Researcher: The target is protein GrpE from a Dependentiae bacterium, with this sequence: MESEDLKQDFSSTGAQESQQADEIKKYKEQAEKAALMCAYLSADFDNYKKRIEKERAQWMDQAAEDVLIHILPIRDDIDRGLVETGSEQQPGLHSKGLELIAKGFSKVLAQYNVEEIPLKQEFDPHLFEAIMSVPSEQHTSGEVIAILRKGYMRKGKVLRPAEVSVAL

The starting minibinder is: DDEDEREAIAAARAVLDSDDDDDRRRLRRAIRRLRSRSGNRRERDGVRRLLNRIYLLAKKRGKASVIVALLAV

Structure prediction before any mutation:
Amino acid sequence: MESEDLKQDFSSTGAQESQQADEIKKYKEQAEKAALMCAYLSADFDNYKKRIEKERAQWMDQAAEDVLIHILPIRDDIDRGLVETGSEQQPGLHSKGLELIAKGFSKVLAQYNVEEIPLKQEFDPHLFEAIMSVPSEQHTSGEVIAILRKGYMRKGKVLRPAEVSVAL
Amino acid sequence: DDEDEREAIAAARAVLDSDDDDDRRRLRRAIRRLRSRSGNRRERDGVRRLLNRIYLLAKKRGKASVIVALLAV
Repeated sequence: MESEDLKQDFSSTGAQESQQADEIKKYKEQAEKAALMCAYLSADFDNYKKRIEKERAQWMDQAAEDVLIHILPIRDDIDRGLVETGSEQQPGLHSKGLELIAKGFSKVLAQYNVEEIPLKQEFDPHLFEAIMSVPSEQHTSGEVIAILRKGYMRKGKVLRPAEVSVAL
Repeated sequence: DDEDEREAIAAARAVLDSDDDDDRRRLRRAIRRLRSRSGNRRERDGVRRLLNRIYLLAKKRGKASVIVALLAV
């Protein structure tokens, strides 16, 4: 009667050990996959953080640049004032103060990498905007004669083109 | 926007080919339209790049001076 139970117990013990080994292998594989997924997510998050840090720096620089563009008309007003005081019969007292303000303004612009676009004889539509054509015996047609409103560059980019007169 | 750019280039080529009063008016009109539609910095930069391409086209044909005078609008 009970001798047949040895076969059952022997078979059941072997099946339990194999089933437990299979389950342990399955859980180990799941843990390894989860660890790999965590490593990928951590690397992706690190890359995202680096990208956001770069974008933040670019946004701050762009914001400063936008302010600088709006300050340029104030420099135009200073330049106009210098011309007006220089044409008076008694220039000097107020024009010296205005020259010092203009010099200080230029120092601040240089601190932020803003440079004046220099006069060039050859027209360049990237740097200049032609707003007036005048006859000139001293220039060939299409040459730049004079800067009528200063243009500015920053970090290799044109913030505002120089407005120029060109020869007919 | 793309239509305005194509018109400006076509008008510039017409000026370079024949340079009559109609072609000059066409180019001036196209440039004014581009400038009037360029309200922000990105749009103004785009117009400047287009005008540079027009200038380079004229320069290759030895007619840069013609185009520069017409850009003064």

Modeller: All structures and outcomes here come from computed predictions, with no affinity measured.

Researcher: Binder Arg35 forms a salt bridge with target Glu129, and binder Asn52 packs against target Pro125. True or false: R35M/N52Q makes a weaker binder.

Modeller: True, it is predicted to be weaker, with no reliable pose. Methionine cannot form the salt bridge, and glutamine may be too long beside Pro125. Either could be responsible.

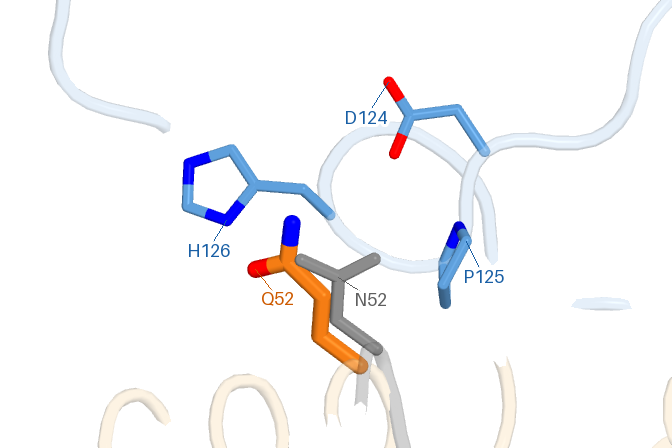
N52Q near target Asp124, Pro125 and His126, with the old side chain gray, the new one orange and target residues blue. In every panel, a dashed line is a polar contact in that particular model; the discussion ignores those that don't recur across predictions.

Researcher: Binder Ala72 rests against target Ala130, Ile131 and Met132. How does A72K affect the thermodynamic favourability of binding?

Modeller: The predicted favourability goes down, and the mutant has no convincing placement. A long, charged side chain probably suits this nonpolar patch poorly.

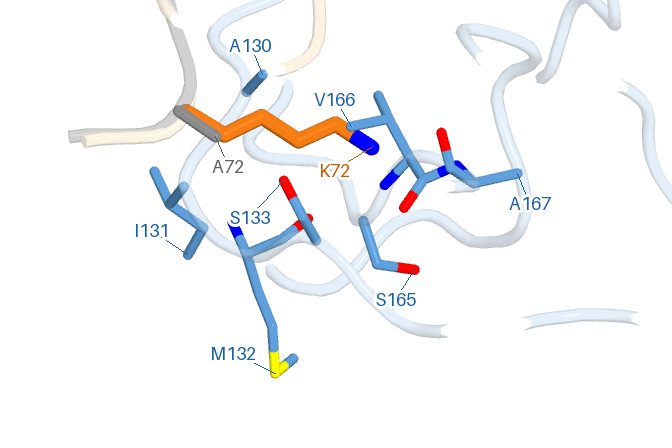
A72K, overlaid on the parent's pose, near target Ala130, Ile131 and Met132.

Researcher: Binder Asn52 touches target Pro125, while binder Lys59 pairs with target Glu122. Will the target be bound less tightly after N52E/K59L?

Modeller: Yes, less tightly in the prediction, and the pose is uncertain. Removing a positive charge and adding a negative one plausibly works against this acidic loop.

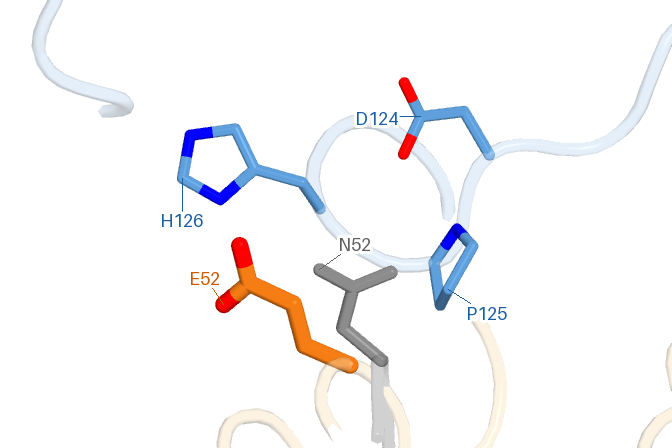
N52E beside target Asp124, Pro125 and His126.

Researcher: Binder Tyr55 packs on target Phe123 and Pro125 and hydrogen-bonds to the Phe123 backbone. Binder Ser65 contacts target Ser141. Would Y55R/S65K bind any differently from the parent?

Modeller: Yes, it is expected to bind more weakly, and no dependable pose emerges. Arginine may miss the ring's packing, or lysine may crowd Ser141.

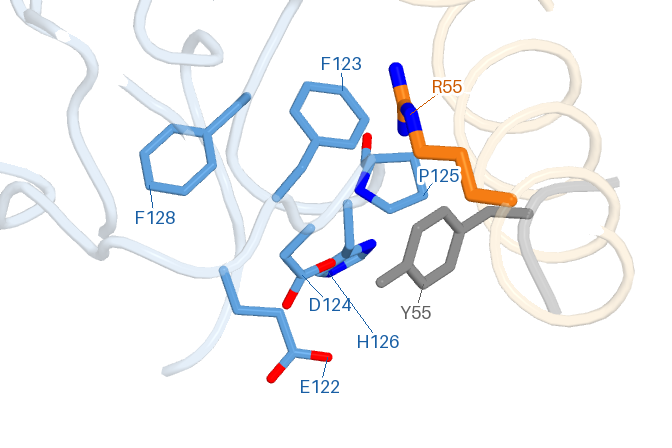
Y55R, overlaid on the parent's pose, near target Glu122, Phe123 and Pro125.

Researcher: Y55H/L71F changes that tyrosine along with binder Leu71, which grazes target Phe123 and Ala130. True or false: it would favor binding relative to the parent.

Modeller: False; predicted binding is about the same, so the parent stays. His55 keeps only the Pro125 contact, while Phe71 packs on Phe123, perhaps making up the difference.

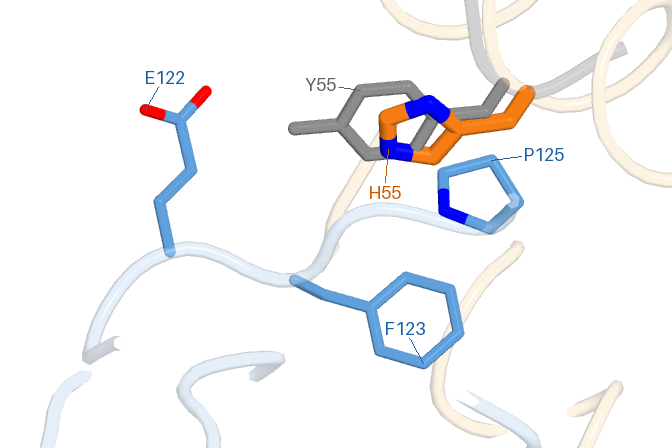
Y55H with target Glu122, Phe123 and Pro125.

Researcher: Binder Ser18 has no steady contact, and binder Ser65 sits against target Ser141. True or false: S18D/S65A weakens binding.

Modeller: True, according to the prediction, which leaves the pose unsettled. Losing the hydroxyl at 65 may matter, but an indirect effect of Asp18 is also possible.

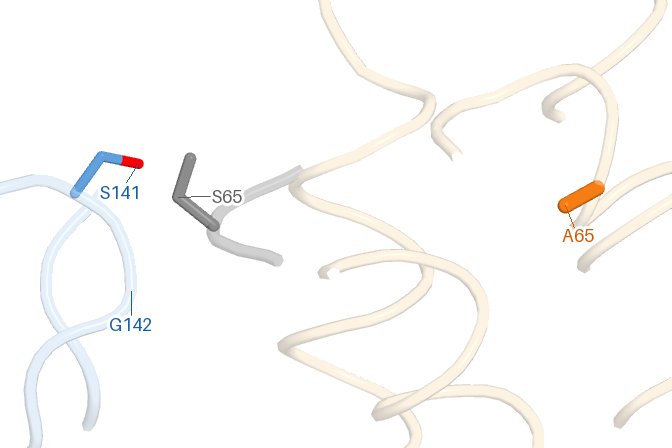
S65A, overlaid on the parent's pose, beside target Ser141 and Gly142.

Researcher: Binder Asn52 lies on target Pro125, and binder Ala69 just reaches target Ser133. What does N52S/A69N do to the favourability of binding?

Modeller: The computed favourability goes up, and this mutant becomes the parent. Ser52 packs on target Pro125 and His126. Asn69 hydrogen-bonds to target Ser133, Ser141 and the Ala167 backbone, and packs on Leu168. Its amide seems to reach polar partners that alanine cannot, although the smaller residue at 52 may also help.

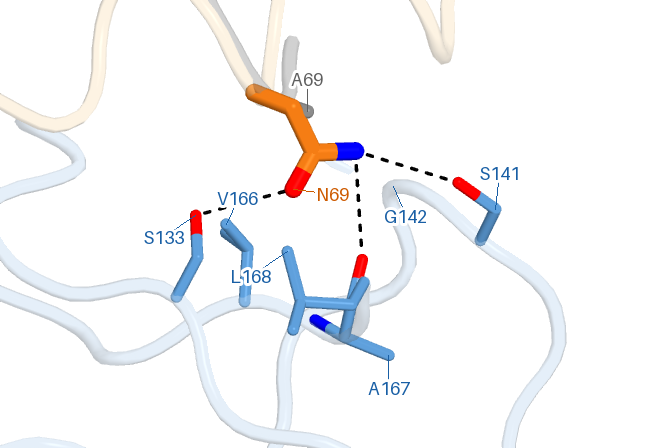
A69N among target Ser133, Ser141, Ala167 and Leu168.

Researcher: Binder Arg48 packs against target His126, and binder Lys59 bridges to target Glu122. Is the target held less tightly after R48Y/K59T?

Modeller: Yes, far less tightly as modelled, with no trustworthy pose. Both mutations remove long, positive side chains facing an acidic region, which probably costs electrostatic attraction.

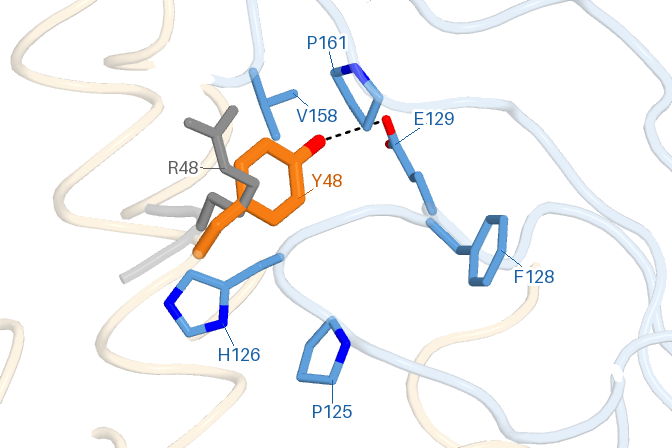
R48Y near target His126, Glu129 and Pro161.

Researcher: Binder Arg35 packs and pairs with target Glu129, while binder Leu51 brushes target Pro125. Would R35H/L51A change binding?

Modeller: Yes, predicted binding is weaker. His35 only skims Glu129, and Ala51 remains marginal at Pro125. The shorter, mostly neutral histidine loses the salt bridge, though trimming the leucine could also cost helix stability or packing.

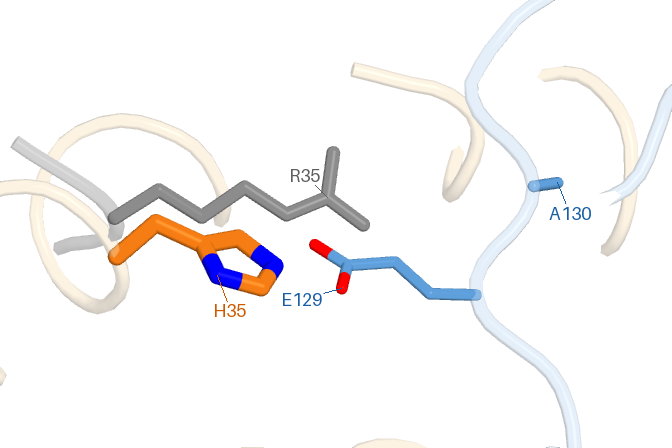
R35H beside target Glu129 and Ala130.

Researcher: Binder Arg41 forms a salt bridge with target Glu65 and packs on Ile69; binder Arg48 lies against target His126. True or false: R41D/R48E would favor binding.

Modeller: False; it is predicted to disfavor binding heavily, and the placement becomes unreliable. Asp41 would face target Glu65 and Asp66, so repulsion is likely, but the two charge reversals cannot be judged separately.

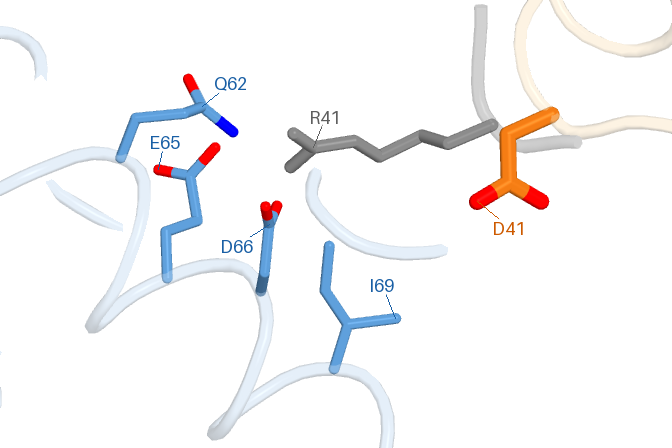
R41D near target Gln62, Glu65, Asp66 and Ile69.

Researcher: Binder Ala58 has no lasting contact, and binder Leu71 lightly touches target Phe123 and Ala130. True or false: A58G/L71M makes a weaker binder.

Modeller: False, it is predicted to be stronger and becomes the parent. Gly58 still has no steady partner and Met71 only grazes Ala130, so their contacts don't explain the gain. Binder Ala72 picks up packing on target Ile131, which may reflect a small shift in fit.

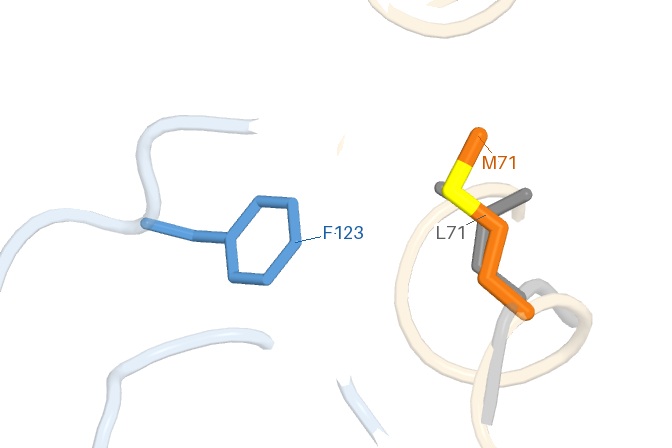
L71M near target Phe123.

Researcher: Binder Ser65 contacts target Ser141. Binder Asn69 hydrogen-bonds to target Ser133, Ser141 and the Ala167 backbone, and touches Leu168. How does S65A/N69H affect the favourability of binding?

Modeller: It goes down in the prediction. Both new residues keep the old contacts, but binder Ala72 loses its packing on target Ile131 and Met132. The bulkier histidine may nudge the binder's end away, although S65A also appeared in an earlier losing mutant.

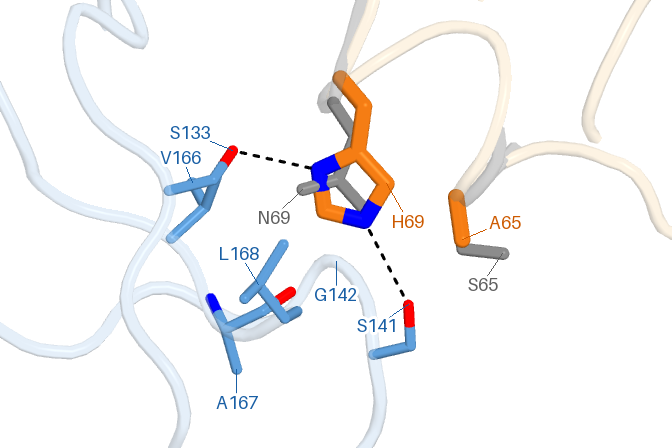
S65A/N69H with target Ser133, Ser141, Ala167 and Leu168.

Researcher: Binder Tyr55 still packs on target Phe123 and Pro125 and bonds to the Phe123 backbone. Binder Val73 brushes target Ala130 and Ile131. Will binding be looser after Y55I/V73I?

Modeller: Yes, it is expected to be much looser. Ile55 keeps the packing without the hydrogen bond, and Ile73 stays peripheral. Binder Ser52 loses target Pro125, and binder Ala72 loses target Ile131. Since Y55H/L71F was tolerated without that bond, a branched side chain replacing a flat ring may matter more, though V73I could contribute.

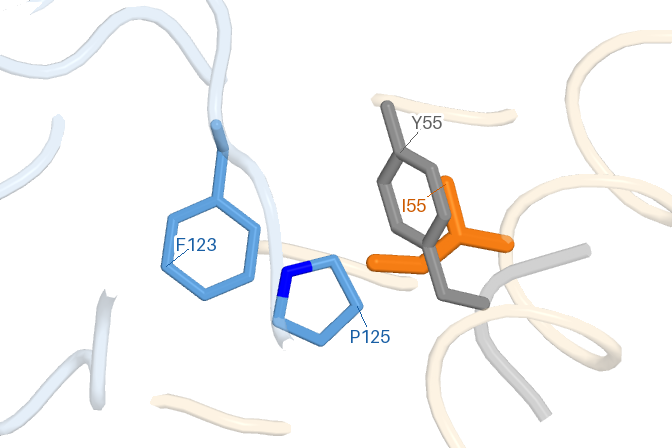
Y55I against target Phe123 and Pro125.

Researcher: Binder Arg35 pairs with target Glu129, and binder Ala72 sits on target Ala130, Ile131 and Met132. Would R35M/A72N bind any differently from the parent?

Modeller: Yes, far more weakly in the prediction, with no credible pose. The salt bridge cannot form, and a polar amide probably fits the nonpolar patch badly.

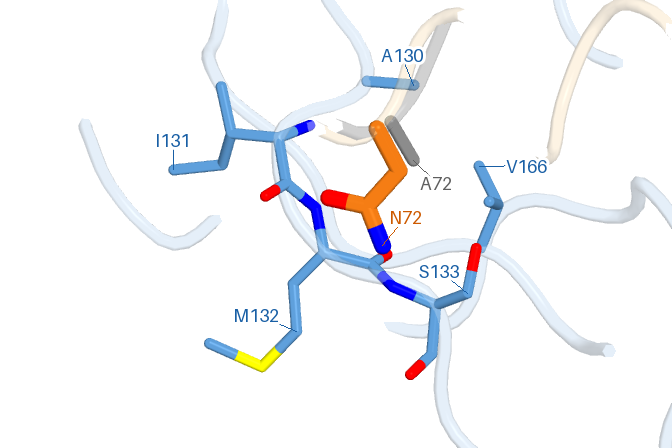
A72N, overlaid on the parent's pose, near target Ala130, Ile131 and Met132.

Researcher: A72V changes only that alanine, on the same target patch. True or false: it would favor binding relative to the parent.

Modeller: True, as predicted, and it is carried forward. Val72 keeps all of alanine's partners, probably filling the space better. Binder Leu51 now packs on target Pro125, binder Ser52 trades Pro125 for a hydrogen bond to the His126 backbone, and binder Tyr55 moves its hydrogen bond to target Glu122. Binder Arg35 loses its salt bridge, so that pairing appears dispensable here.

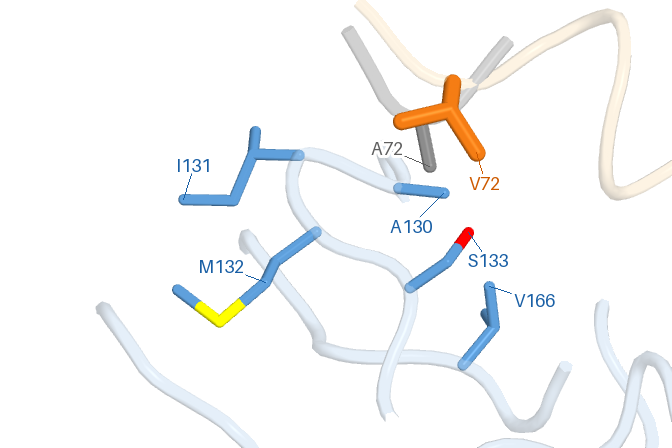
A72V against target Ala130, Ile131 and Met132.

Researcher: Which design is best overall?

Modeller: This one, carrying N52S/A58G/A69N/L71M/A72V, which has a confidently modelled interface and is predicted to bind far better than the start: DDEDEREAIAAARAVLDSDDDDDRRRLRRAIRRLRSRSGNRRERDGVRRLLSRIYLLGKKRGKASVIVNLMVV

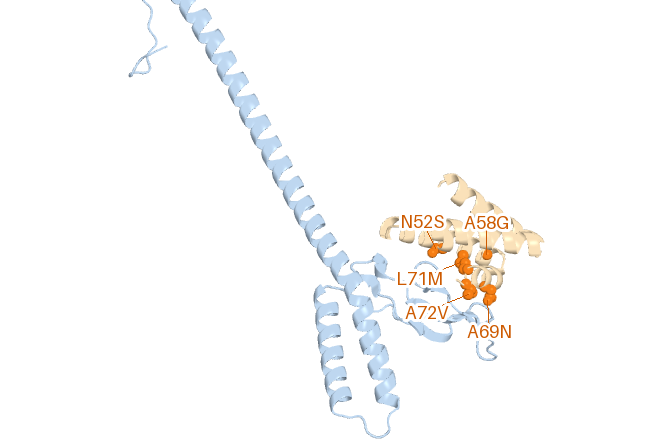
The final complex, with the target pale blue, the binder pale orange and side chains that differ from the start as orange spheres.

Researcher: What does this target want from a binder?

Modeller: The predictions favor compact nonpolar side chains near the binder's end: valine at 72 on target Ala130, Ile131 and Met132, and valine at 68 on target Phe123, Gly142 and Val166. Nearby, they favor small polar groups, with binder Ser65 and Asn69 meeting target Ser141 and Asn69 also reaching Ser133.

Around target Pro125, they favor a ring at binder position 55 and a small residue at 52, supported by binder Leu51 and Met71. Long, positive side chains also carry the interface: binder Arg41 by target Glu65 and Asp66, binder Arg48 on target His126 and Pro161, and binder Lys59 by target Glu122.

The clearest thing to avoid is lysine at 72. With less certainty, because these mutations came in pairs, the predictions also discourage asparagine there, longer residues at 52, isoleucine or arginine at 55, replacing Ser65, and removing or reversing the positive charges at 41, 48 and 59.